# Designing a minibinder against thiamine-phosphate synthase

The target was bacterial thiamine-phosphate synthase: MWDLQQTCRLYAVTDRKLMGDLHFYDAIEEALQGGITMLQLREKHLSEAEYIHVAKQVHELTKRYGVPLIVNDLPQVALVSGAEGVHVGQSDAEIEDARALLGEGKIIGATAHNLEEALAAEAAGADYLGVGAAFGSTTKLDARPIDREEYRRICDAVSIPVVAIGGITADNMEELYGRGLSGVAVIGGIFGTSDVKGAAAHMRSLAEPLAMDLV

The starting design was a 91-residue minibinder: HHHHKDRGDDKDEEREEFKEPLREFIVKLMDIVLELMLKLEKALKKDDEDEEGGKGGKDDHKSKGSKELIRLKPFLSIIYKFLLELIKRLR

The predicted pose of the binder on its target:
């Protein structure tokens, strides 16, 4: 059984384009050595068989470090690979279908963008929420950043852990303190660096205060 | 609080005791099918990458073997999808 409040603290998310092929598994192990607390495997262009194969290989690494592996999007990949969970979109059907396939012992995360979606995802059976985007960027991927008070409202209203995602860096993470967040999800701030282990360790130390004022 | 005495509960427990081993078996079958699909992909790549000095007629037999292996991919995919559907019905 996972203590998701703690497990969500530093949630690394893979990106194949950023990480490439040659050092993909080495980068994951460096992130684990650095102290990430949860890992999402995210693949967009693999066949389902290839995705499951990669998930099995990644899972061997995460098991050695006692870190849960979350598969993005496809609960059947989590099922066959033995991963600890899946992250799905915001729809009640996606959450319910993932639970039906995976059972009670698996972690189901869901995306939410506001309080209404957060409450619906919790009611549908999500175990944690990914809420974004925390910070804007200059690309088409820029949704408006979520109002900082909306993070507080969501965290006050749900009983499950909330993880912020989107544009989080070592330079801006402090702006998320005091909101009731359990953790942060990071892609480039870990896997986009020349020193993945060092970046993970630095981000881990910066993420710990997220939980310090939960009274 | 209600005491639970329904005979339906006893039959439900027996069904769950059967379903769990069956689900595990189906997941193992899905894993085997996926491993076969990956091995088939590797075998087809190896045949394509084989190089020989000179072009003898014996290489034609390797091409025929590759065509037979290519036909197996749709069957393995169908089996996998069937197993996935079956496991969904055991919920």

Nothing here was tested in a lab, so all structures and effects on binding are a model's predictions.

## Helix 1 and helix 2

The first mutant was L38Q. In the binder's first helix, Leu38 lay against the target's Ala49, Glu50 and His53. The modelled interaction stayed about the same, and leucine was kept. Gln38 only grazed Ala49 and Glu50, and the salt bridge from binder Glu35 to target Lys56 disappeared. New contacts from the binder's Lys88 and Arg91 may have made up for these losses.

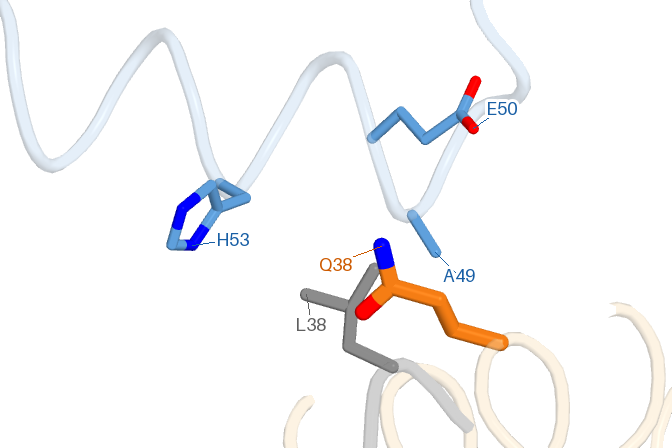
L38Q beside target Ala49, Glu50 and His53, with the old side chain in gray, the new one in orange and target residues in blue. Dashes in these pictures mark polar contacts in a single prediction; the text goes by what most predictions agree on, which may be fewer bonds.

L84W changed a leucine in helix 2 that touched the target's Gln76 and Leu101. Predicted binding became far weaker than for the starting design. The model could not place this mutant on the target with confidence, so there were no contacts to interpret. Tryptophan's double ring may simply have been too bulky for the space.

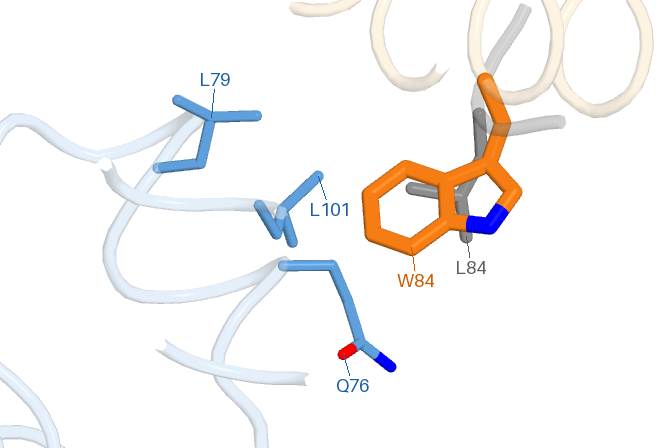
L84W with target Gln76, Leu79 and Leu101.

Back on helix 1, K42R replaced a lysine that had no consistent contact with the target. The modelled interaction got stronger, making this the best design so far. Arg42 formed a salt bridge with the target's Glu50. Both side chains are positive, but arginine reaches slightly farther and ends in a broad guanidinium group, which probably paired more readily with the carboxylate.

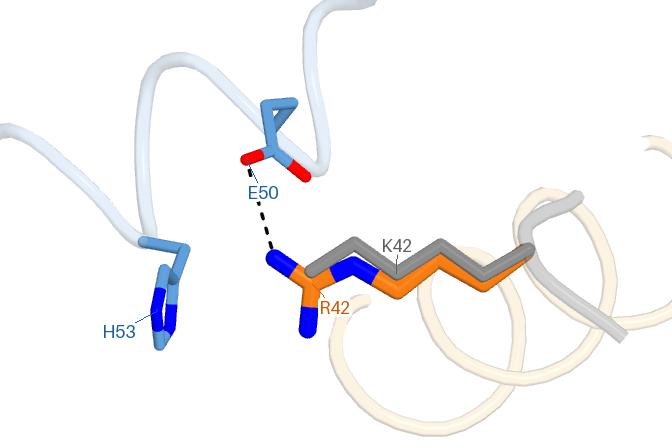
K42R with target Glu50 and His53, the old binder superimposed on the new pose.

## The binder's C-terminus

With Arg42 in place, R91Q altered the binder's C-terminal residue. Arg91, in a loop, rested on the target's Ala100 and hydrogen-bonded to its backbone. The mutation made little difference to the modelled interaction and was not kept. Gln91 still touched Ala100 but lacked the hydrogen bond, suggesting that neither that bond nor the positive charge mattered much.

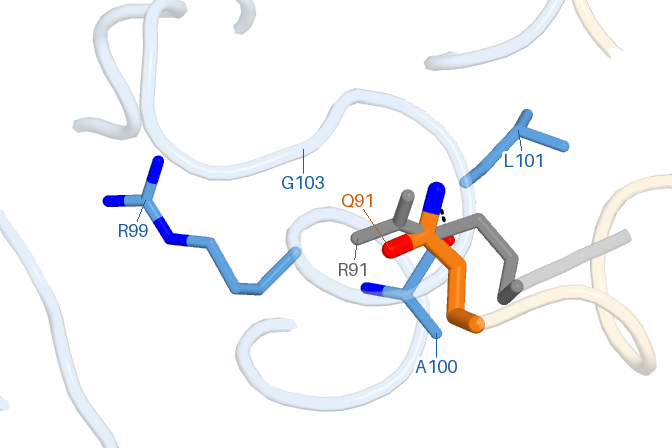
R91Q with target Arg99, Ala100, Leu101 and Gly103.

R91L swapped the same arginine, with its hold on Ala100, for a purely hydrophobic side chain. Predicted binding again held level, and arginine stayed. Leu91 made no lasting contact, although the binder's Arg23, Met30 and Ile87 picked up contacts with the target's Leu102 backbone, Leu79 and Leu101, respectively. The interface seemed able to manage without an anchor at this end.

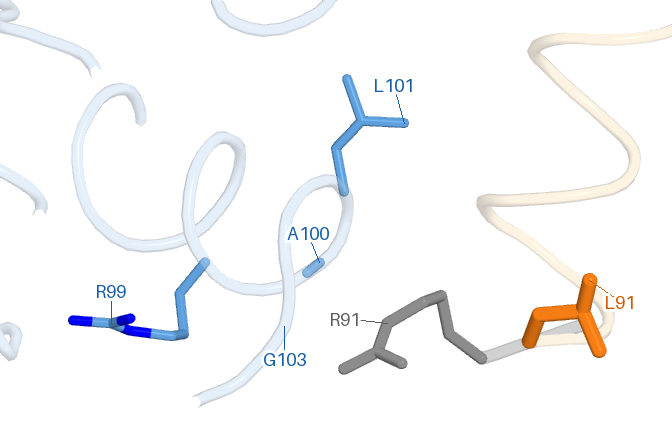
R91L with target Arg99, Ala100, Leu101 and Gly103.

## Facing the target's His53

In the best design so far, binder Leu38 sat against the target's Glu50 and His53. The next mutant, L38K, left the modelled interaction much weaker. Lys38 hydrogen-bonded to His53 but gave up leucine's close packing, and a hydrogen bond from binder Glu41 to target Ser47 was lost. Neutral glutamine had been tolerated here in the starting design, so the charge may have been the trouble, perhaps because it sat just one helical turn from Arg42.

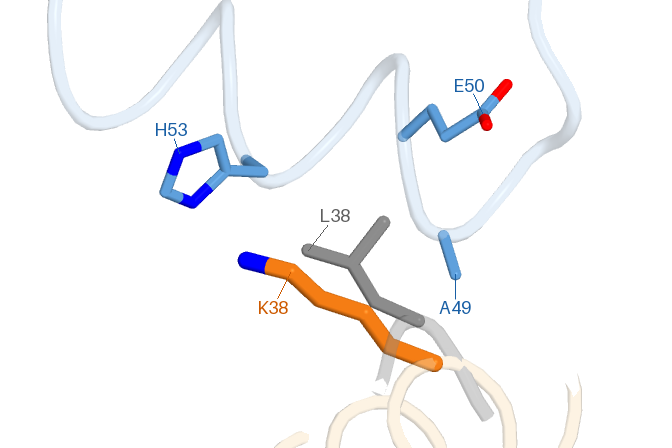
L38K with target Ala49, Glu50 and His53.

L38Y offered Glu50 and His53 an aromatic ring in place of that leucine. This strengthened the modelled interaction, and the mutant became the best design so far, now carrying K42R+L38Y. Tyr38 covered the target's Ala49, Glu50 and His53 and also hydrogen-bonded to His53. Lysine had bonded to the same histidine, so the likelier advantage was combining that bond with a broad, uncharged packing surface.

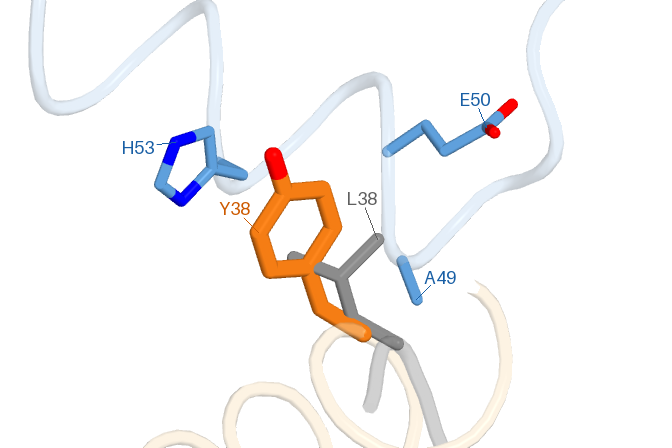
L38Y with target Ala49, Glu50 and His53.

## Around the target's Ala100 and Gln76

R91Q was tried again on the new background, where binder Arg91 simply leaned on the target's Ala100. The modelled interaction was essentially unchanged, so the mutation was dropped. This time Gln91 both touched Ala100 and hydrogen-bonded to its backbone. Gaining that bond mattered as little as losing it had, as might be expected at a mobile chain end.

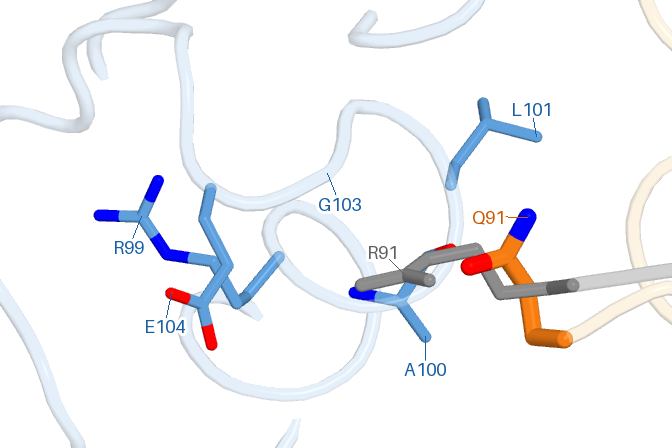
R91Q with target Arg99, Ala100, Leu101, Gly103 and Glu104.

L84Y followed, at a binder leucine whose partner was now the target's Gln76 alone. The modelled interaction weakened, and leucine remained. Tyr84 reached Leu101 as well as Gln76, but the hydrogen bonds from binder Tyr38 to target His53 and from binder Tyr80 to target Glu48 both vanished. Taken with the tryptophan result, this suggested that a large ring here nudged the binder out of position.

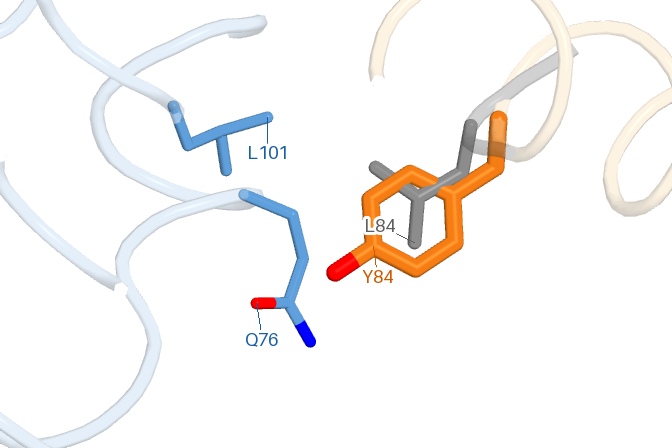
L84Y with target Gln76 and Leu101.

## Along helix 1

Binder Glu41 hydrogen-bonded to the target's Ser47 while sitting close to the like charge of Glu50. E41T removed its negative charge and shortened the side chain. Compared with the best design so far, the modelled interaction was far weaker. Thr41 merely brushed Glu50 and made no bond to Ser47. Glutamate's reach to the serine was apparently worth more than any relief from repulsion.

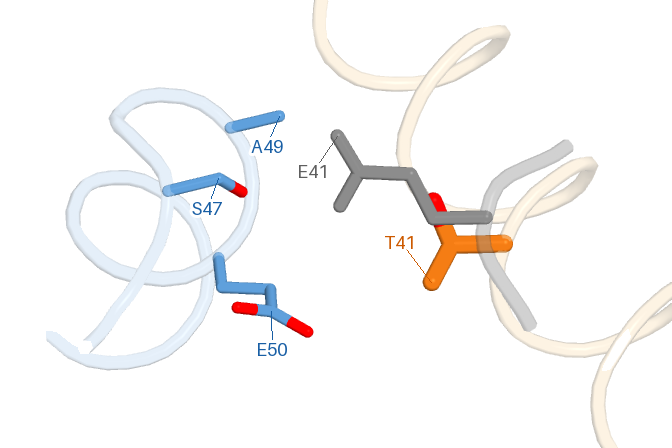
E41T with target Ser47, Ala49 and Glu50.

V27I added a carbon to the binder valine that nestled against the target's Leu79. Predicted binding barely moved, and valine was retained. Ile27 met the same leucine and found no new partner. Both side chains are branched and hydrophobic, and either seemed sufficient for this patch.

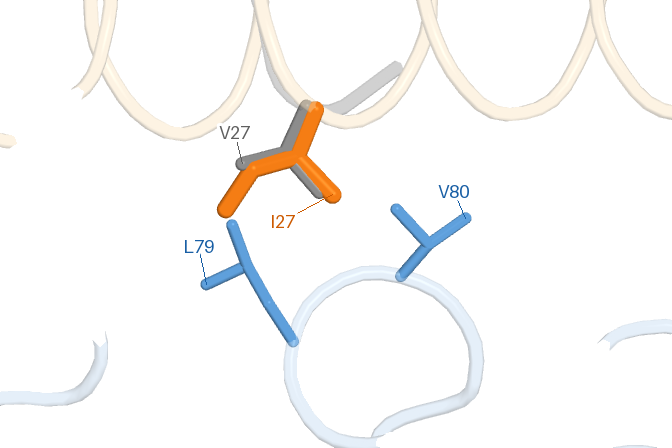
V27I with target Leu79 and Val80.

L34A trimmed a binder leucine that touched the target's Ala49, Ile52 and Val80 down to a methyl group. The modelled interaction grew stronger, and the best design so far became K42R+L38Y+L34A. Ala34 contacted only Ile52, but binder Tyr80 now settled against Ile52 too. Leucine may have been crowding the interface, with the smaller residue leaving room for helix 2 to fit more snugly.

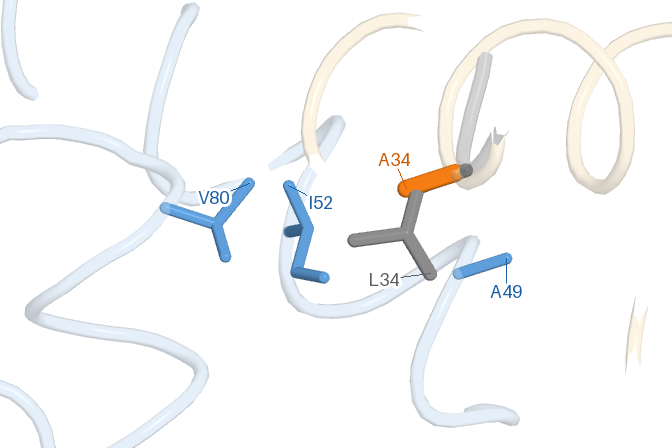
L34A with target Ala49, Ile52 and Val80.

On that background, V27D put an acidic side chain where valine met the target's Leu79. The result was a weaker modelled interaction, and the mutation was discarded. Asp27 found no stable partner. Binder Asp31 lost touch with target Val80 and the Glu35 salt bridge to target Lys56 broke, though new contacts appeared at Leu79 and Leu101. A carboxylate is costly to strip of water, which probably made it a poor neighbor for leucine.

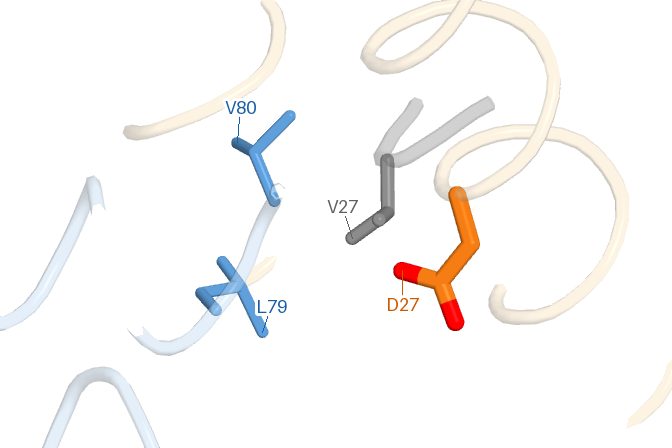
V27D with target Leu79 and Val80.

## Around the target's Glu48 and Ile52

In helix 2, Tyr80 lay against the target's Glu48 and Ile52 and hydrogen-bonded to Glu48. Removing its hydroxyl with Y80F left the modelled interaction about as strong as before, and tyrosine stayed. Phe80 lost Glu48 but touched the target's Ile52 and Val80, while binder Ile87 gained a contact with target Leu101. The extra hydrophobic packing may have offset the missing hydrogen bond.

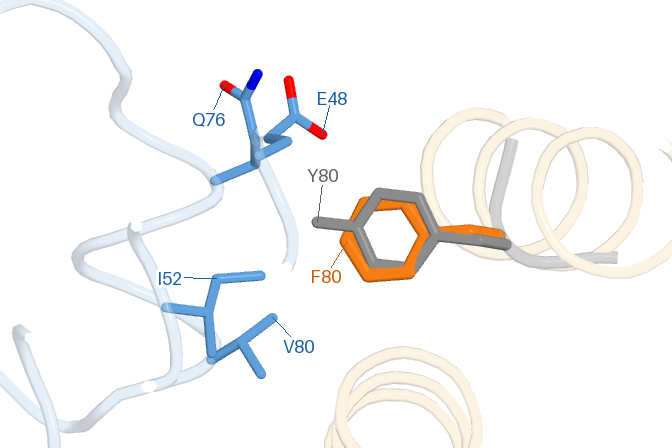
Y80F with target Glu48, Ile52, Gln76 and Val80.

A34R placed a long, charged side chain where binder Ala34 touched the target's Ile52. The modelled interaction weakened sharply, so alanine was kept. Arg34 stretched across the target's Glu48, Ala49 and Ile52 and formed a salt bridge with Glu48, but binder Tyr80 lost its contact with Ile52. Alanine had outdone both leucine and arginine, which suggested that space counted for more here than added contacts.

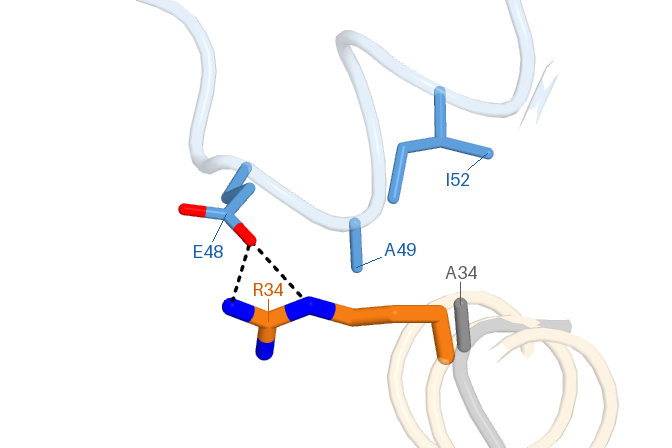
A34R with target Glu48, Ala49 and Ile52.

## What this target wants from a binder

The best design overall was K42R+L38Y+L34A, with a confidently modelled interface and far stronger predicted binding than the start.

Its sequence was: HHHHKDRGDDKDEEREEFKEPLREFIVKLMDIVAELMYKLERALKKDDEDEEGGKGGKDDHKSKGSKELIRLKPFLSIIYKFLLELIKRLR

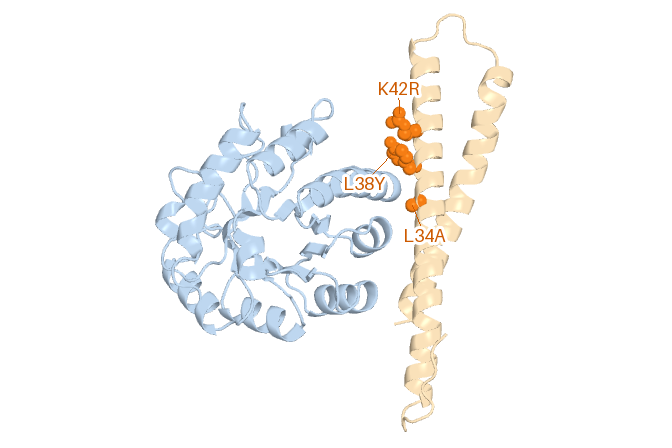
The whole final complex, with the target in pale blue, the binder in pale orange and the side chains that differ from the start as orange spheres.

On helix 1, the predictions favored a small residue at binder position 34, facing target Ile52, and tyrosine at 38, covering Ala49, Glu50 and His53. They also favored Glu41, which reached target Ser47, and a branched hydrophobic residue at 27 against target Leu79. Arginine was preferred to lysine at 42, although its salt bridge to Glu50 was not among the final design's contacts. Binder Met30 touched target Val80, and Asp31 and Glu35 paired with target Lys56, but these positions were never varied.

On helix 2, the predictions favored leucine at 84 beside target Gln76 and accepted either tyrosine or phenylalanine at 80 against Ile52. Ile87, also untested, shared the target's Leu79 with Val27. Position 91 tolerated charged, polar and hydrophobic side chains alike.

The changes to avoid, by these predictions, were large aromatics at 84, arginine at 34, lysine at 38, aspartate at 27 and threonine at 41. A new hydrogen bond or salt bridge was no guarantee of stronger modelled binding, which seemed to depend on a side chain fitting its space without disturbing its neighbors.